User: How does this 83-residue minibinder sit on its target, a DUF1398 domain-containing protein from Sordariales?

Target: MQPTTSAAIRAIWEKVHSPKGFPFPSTVAALVELGVTRYRADYTANTVTAYLDATGETDVAPLTVKHEGTAGKQWSLSGLRAAIQAAQAGVGNYHDFSTAAVEAGVAEYTCFIAGKKVVYFGVLGESHTEWFPGAKKD

Starting binder: DRERENDDLLRRILARAYARAIEEYAERNGGDAAFLARPGDDFIDALFNDDDDAVAAYFSRRGGAPSDNLWLFLYLALDLRPR

Here is the predicted structure of the unmutated complex.
């Protein structure tokens, strides 16, 4: 991966992780422009990994939002859905979302940009698929 | 200073992404994208400042939530990826 592409991806994460944050649709737009096809947030390792599947390249960056940790959390689909609904309504920033998601038992998620969905996983393999607003399943 | 440089870089990336989306949409629809205002610095500033009214105004007075209008814009770009 070119150093300038890695630096640009990391600048996106710094903005997303900042208190002001950055709108999710615009985050996706910027990532697509850089060739990112999916990305994974891992709340246990505290990393966010960008994947450029057309080339097989990756960029692993720190996930710098704070949360209470994944240990001992129980999966709550209702809690996760509430966190997602708040984020979609523009309530809170990515730190608030991450805190709520971890408290609902989310250990990691992958955003599949071309697939227009986010898949959330708990530590026991619990899962929830959230489609981008307006996405059509085929 | 570092934050400013990152914001400037991100602004350039977004400007390219949204301009490309409009061009790709216009190509698919016979050149007609008049209902979308071309993104400029004011639109990008509105994104960075959480100015929902300014974001909504970009979409030629379409109603609805700013997030939904941004997704409409992105579906134009994302839908142009080969299947």
């Amino acid at each position: 991966m070119q150093p300038t592409t890695s630096a640009a991806i990391r600048a996106i994460w710094e903005k997303v992780h900042s208190p002001k944050g950055f709108p999710f649709p615009s985050t996706v737009a910027a990532l697509v422009e850089l060739g990112v096809t999916r990305y994974r947030a891992d709340y246990t390792a505290n990393t966010v990994t960008a994947y450029l599947d057309a080339t097989g390249e990756t960029d692993v960056a720190p996930l710098t939002v704070k949360h209470e940790g994944t240990a001992g959390k129980q999966w709550s689909l209702s809690g996760l859905r509430a966190a997602i609904q708040a984020a979609q309504a523009g309530v809170g920033n990515y730190h608030d979302f991450s805190t709520a998601a971890v408290e609902a038992g989310v250990a990691e998620y992958t955003c599949f940009i071309a697939g227009k969905k986010v898949v959330y996983f708990g530590v026991l393999g619990e899962s929830h698929t959230e489609w981008f607003p307006g996405a059509k399943k085929d | 200073d570092r934050e400013r440089e990152n914001d400037d870089l991100l602004r350039r990336i977004l400007a390219r992404a949204y301009a490309r989306a409009i061009e790709e949409y216009a190509e698919r629809n016979g050149g007609d994208a008049a209902f979308l205002a071309r993104p400029g610095d004011d639109f990008i500033d509105a994104l960075f400042n959480d100015d929902d009214d300014a974001v909504a105004a970009y979409f030629s007075r379409r109603g609805g939530a700013p997030s939904d209008n941004l997704w409409l814009f992105l579906y134009l770009a994302l839908d142009l990826r080969p299947r």

Advisor: Binder helix 1 lays L10, I13 and L14 against the target, flanked by salt bridges to target K15 and E33. Helix 2 meets target F22, while helix 4 covers a hydrophobic patch around target P25 and F132. All structures and outcomes here are computed predictions, with no experimental confirmation.

User: Will G to L at position 40, with F to L at position 48, let the binder engage more strongly?

Advisor: Yes, more strongly, as modelled. Binder L48 keeps phenylalanine's contact with target F22 and trades packing on target K15 for a backbone hydrogen bond. Position 40 makes no stable contact either way, but neither replacement can be credited alone. This mutant becomes the parent sequence, the basis for further replacements and comparisons.

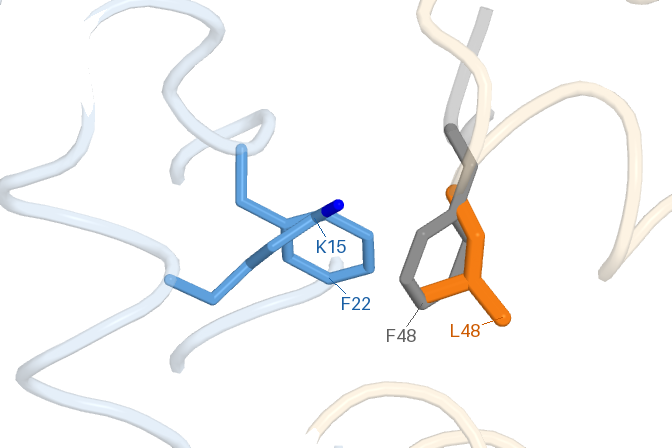
F to L at position 48 beside target K15 and F22, with the old side chain gray, the new orange and target residues blue. Here and below, any dashes link polar atoms that lie close in one sampled model; some don't hold up in repeat predictions, and the text doesn't count them.

User: Would N to M at position 6, with L to W at position 70, make the binder better?

Advisor: Probably not; it looks far worse. Methionine loses asparagine's hydrogen bond to target E14, and tryptophan touches target P25 where leucine also reaches P23. Either loss could matter.

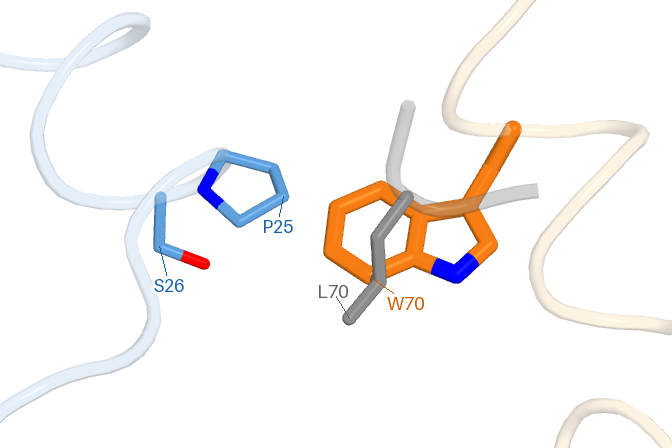
L to W at position 70 near target P25 and S26, with the old binder overlaid on the new pose.

User: Is R to Q at position 16 likely to make the binder stickier?

Advisor: No, predicted binding is about unchanged. Glutamine rests against target E33 without arginine's salt bridge, perhaps tolerated because binder R20 also pairs with E33. The parent sequence keeps arginine.

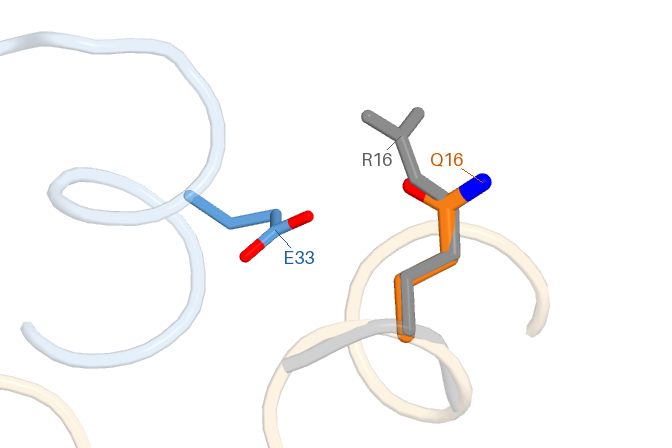
R to Q at position 16 beside target E33.

User: Would I regret ordering L to K at position 9 with L to F at position 10?

Advisor: Probably; predicted binding gets worse. Position 9 only grazes the target either way. Binder F10 gains target F22 and A30 but loses A11, and some packing disappears elsewhere on helix 1. The larger ring may unsettle that helix, though lysine could contribute.

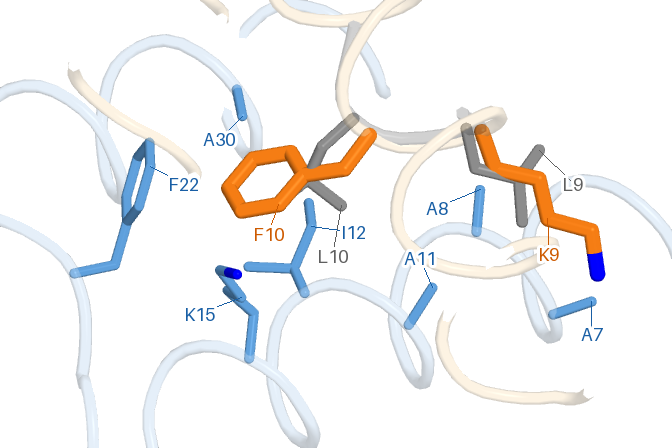
L to K at position 9 and L to F at position 10, with target A11, I12, K15, F22 and A30.

User: How does L to I at position 78 affect the thermodynamic favorability of binding?

Advisor: It goes up in the prediction. The side chain moves from target V32 to I113 and K116, where isoleucine's branching may fit better. The replacement joins the parent sequence.

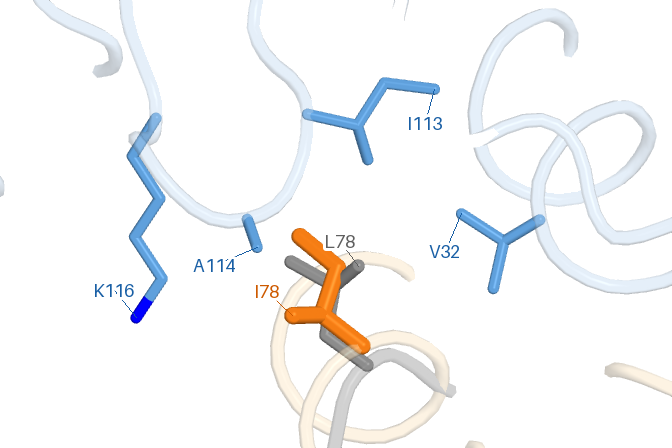
L to I at position 78 among target V32, I113, A114 and K116.

User: Would L to R at position 70, with L to F at position 74, be a gain or a loss?

Advisor: A large predicted loss. Arginine only brushes target P23 and P25, whose nonpolar rings presumably suit leucine better. Binder F74 loses target A29, and binder Y18 loses its hydrogen bond to target S26. The two replacements' effects can't be separated.

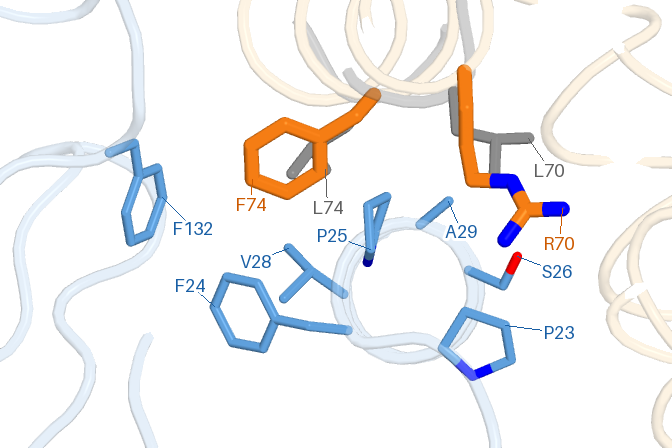
L to R at position 70 and L to F at position 74, with target P23, P25, V28, A29 and F132.

User: Will L to V at position 70 let the binder engage more strongly?

Advisor: No, far less strongly, as computed. Valine keeps target P25 but loses P23, and helix 2 contacts also slip. Being hydrophobic seems insufficient here without leucine's reach and shape.

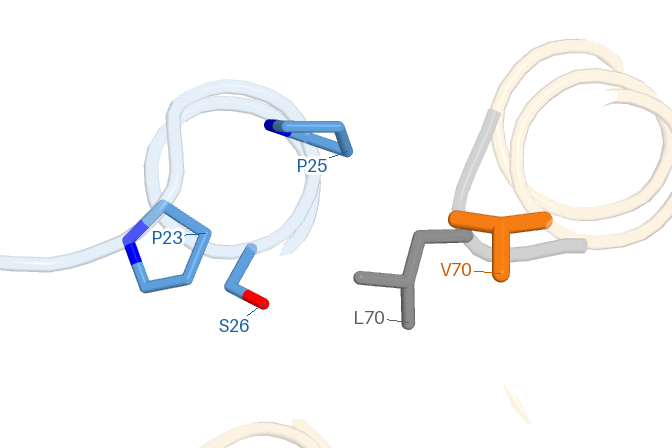
L to V at position 70 beside target P23, P25 and S26.

User: Would N to D at position 6 make the binder better?

Advisor: Probably not; it looks worse. Aspartate still touches target A11 but loses the hydrogen bond to target E14. It lacks asparagine's donor group and probably repels the glutamate.

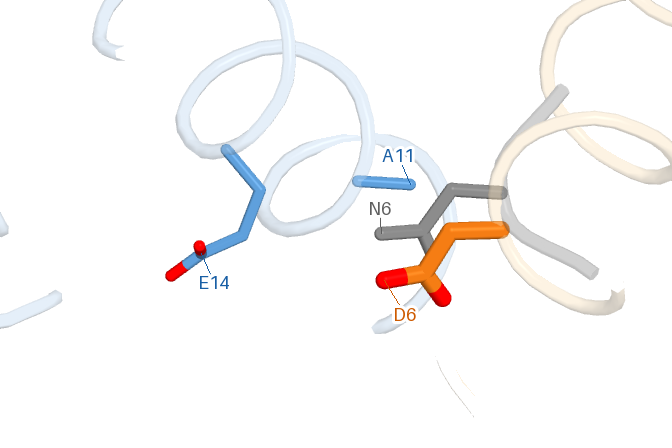
N to D at position 6 beside target A11 and E14.

User: Is N to K at position 6 likely to make it stickier?

Advisor: No, it is expected to be less sticky. Lysine leaves target A11 and forms a salt bridge with E14, but binder R2 and D7 lose theirs to target E14 and K15. The new pairing appears to displace existing ones.

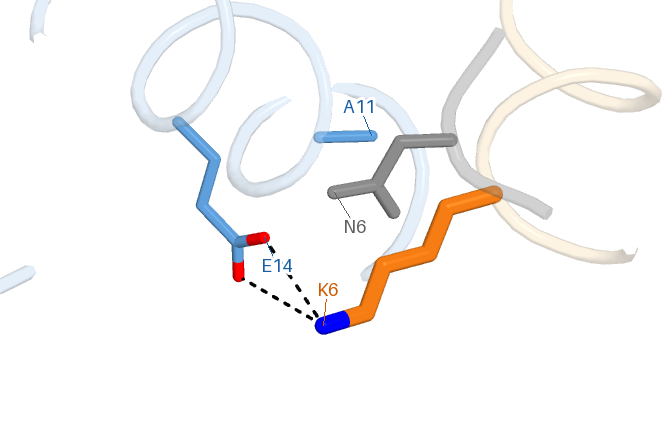
N to K at position 6 beside target A11 and E14.

User: Is Y to D at position 75 something I'd regret ordering?

Advisor: Not really; modelled binding is about the same. Tyrosine lies against target K116 and F132 and hydrogen-bonds to the backbone of P133. Aspartate substitutes a salt bridge to target K116, which may compensate. The parent sequence keeps tyrosine.

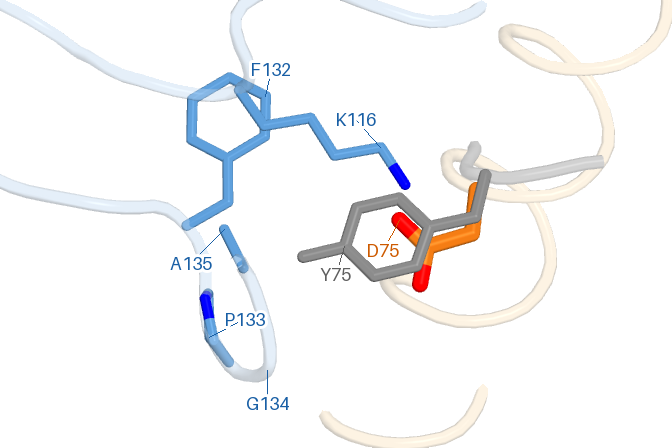
Y to D at position 75 near target K116, F132 and P133.

User: How is the favorability of binding affected by D to E at position 50 with W to S at position 71?

Advisor: It drops sharply in the prediction. Position 50 touches target K20 either way, but serine loses tryptophan's whole footprint on target F24, P25, F132 and P133, and the binder shifts. The missing ring is the likelier cause, though this mutant doesn't isolate it.

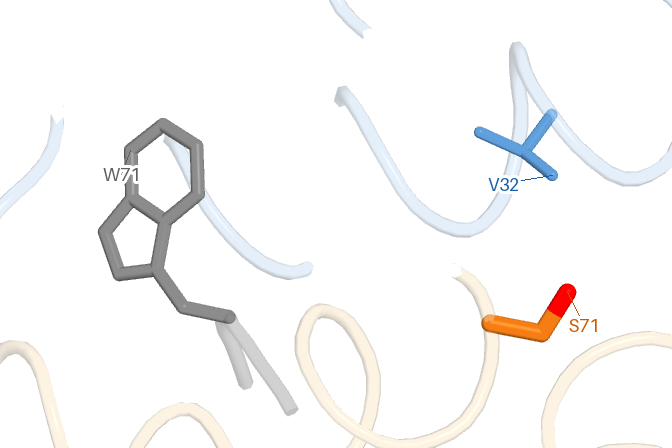
W to S at position 71 with target V32, the old binder overlaid on the new pose.

User: Would P to Q at position 82 be a gain or a loss?

Advisor: A predicted gain. Proline has no lasting target contact and glutamine only skims target A114, so contacts don't explain it. Removing proline might steady the end of helix 4. The parent sequence takes this replacement.

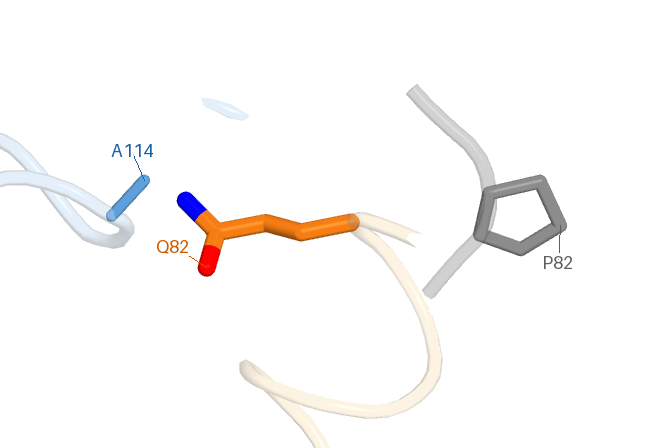
P to Q at position 82 near target A114, with the old binder overlaid on the new pose.

User: Will L to Y at position 74 let the binder engage more strongly?

Advisor: No, far less strongly, by the prediction. Tyrosine adds a hydrogen bond to the backbone of target I113 but loses P25, while binder I78 loses target I113 and K116. The bigger side chain seems to crowd out its neighbors.

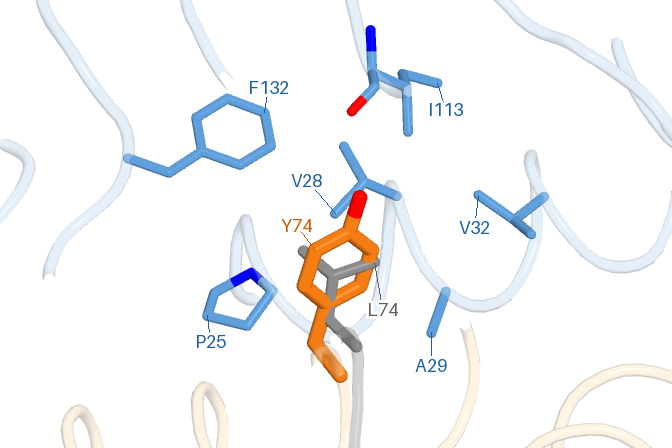
L to Y at position 74 among target P25, V28, A29, I113 and F132.

User: Would Y to N at position 75 make the binder better?

Advisor: Probably not; this mutant looks worse. Asparagine retains contact with target K116 and the hydrogen bond to P133, but loses F132. Unlike aspartate, it has no charge that might offset the lost ring.

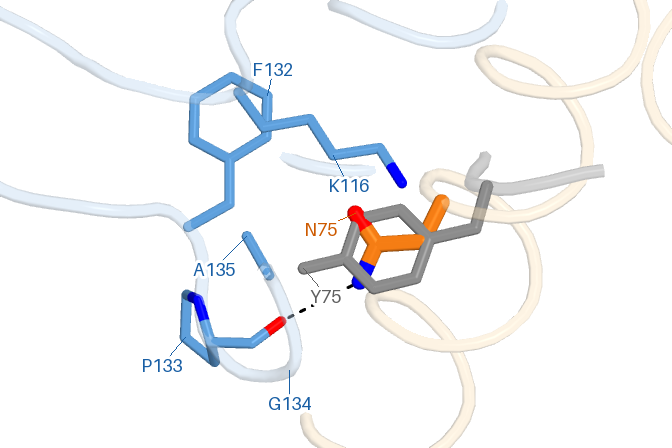
Y to N at position 75 near target K116, F132 and P133.

User: Is Y to P at position 75 likely to make it stickier?

Advisor: No, it is predicted to be much less sticky. Proline loses target F132 and P133 and scarcely reaches K116. It may also distort helix 4.

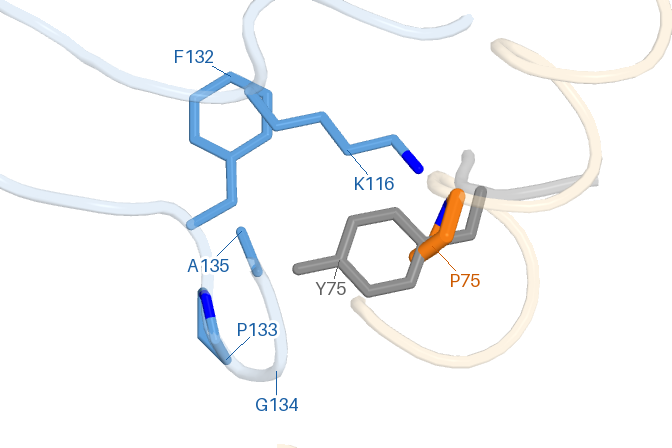
Y to P at position 75 near target K116, F132 and P133.

User: Would I regret ordering Y to N at position 18 with D to S at position 50?

Advisor: Probably; computed binding gets far worse. The shorter asparagine loses tyrosine's hydrogen bond to target S26, while position 50 stays at the fringe near target K20. That suggests position 18 matters more, without proving it.

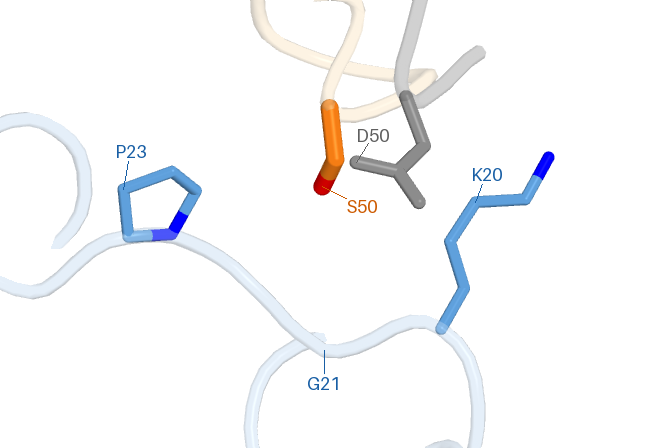
D to S at position 50 near target K20, G21 and P23.

User: What does L to S at position 70 do to the favorability of binding?

Advisor: It falls steeply, as modelled. Small, polar serine keeps target P25 but loses P23. Every replacement tried here weakens that contact, suggesting that leucine's value lies in spanning both prolines.

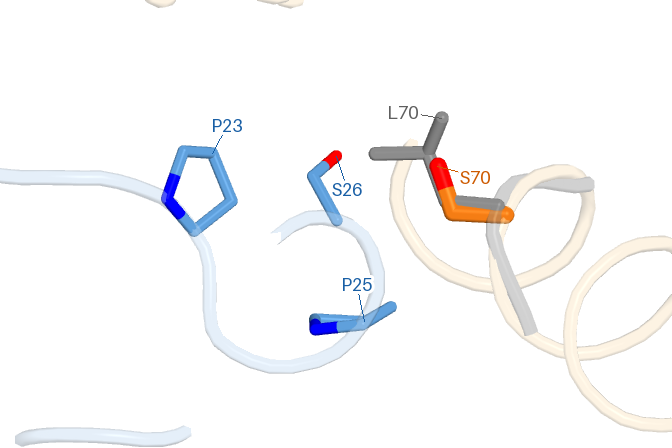
L to S at position 70 beside target P23, P25 and S26.

User: Would Y to K at position 75 be a gain or a loss?

Advisor: An expected loss. Lysine gives up tyrosine's packing and hydrogen bond and puts a positive charge near target K116, probably repelling the residue that aspartate attracts.

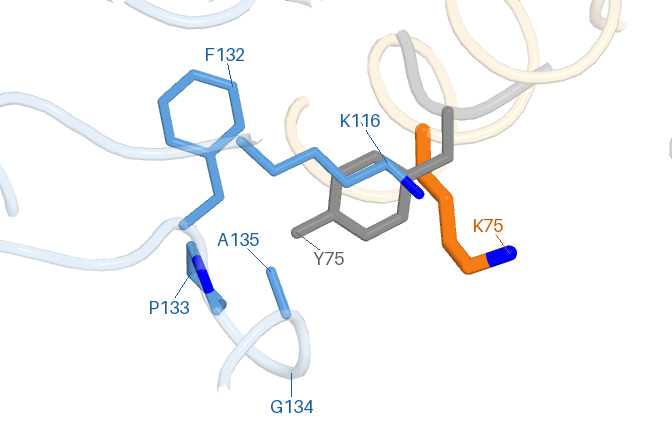
Y to K at position 75 near target K116, F132 and P133.

User: Which design comes out best?

Advisor: The one with G to L at position 40, F to L at position 48, L to I at position 78 and P to Q at position 82. It is predicted to bind far better than the start, with a confidently modelled interface.

Final binder: DRERENDDLLRRILARAYARAIEEYAERNGGDAAFLARPLDDFIDALLNDDDDAVAAYFSRRGGAPSDNLWLFLYLAIDLRQR

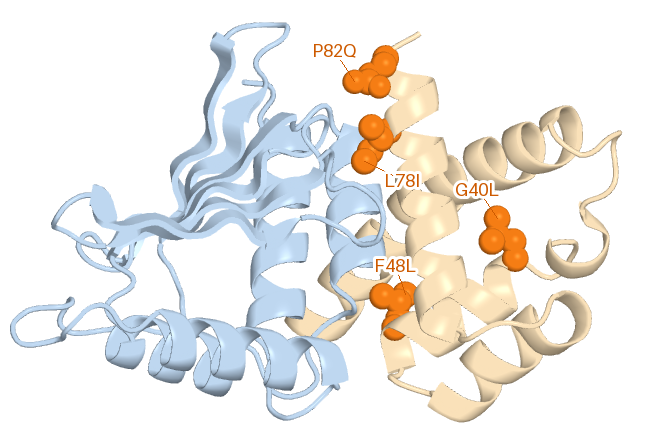
The final complex, target pale blue and binder pale orange, with side chains that differ from the start as orange spheres.

User: What does this target want from a binder?

Advisor: The predictions favor closely fitted hydrophobic side chains on helix 4: leucine at 70 across target P23 and P25, leucine at 74, isoleucine at 78 and probably tryptophan at 71. Position 75 accepts tyrosine for packing or aspartate for pairing with target K116, and glutamine beats proline at 82.

Elsewhere they favor asparagine at 6 bonding to target E14, the leucines at 40 and 48 taken together, and probably tyrosine at 18 reaching target S26. The salt bridge from binder R16 looks dispensable. They disfavor shrinking position 70, tyrosine at 74, either charge at 6, and asparagine, lysine or proline at 75.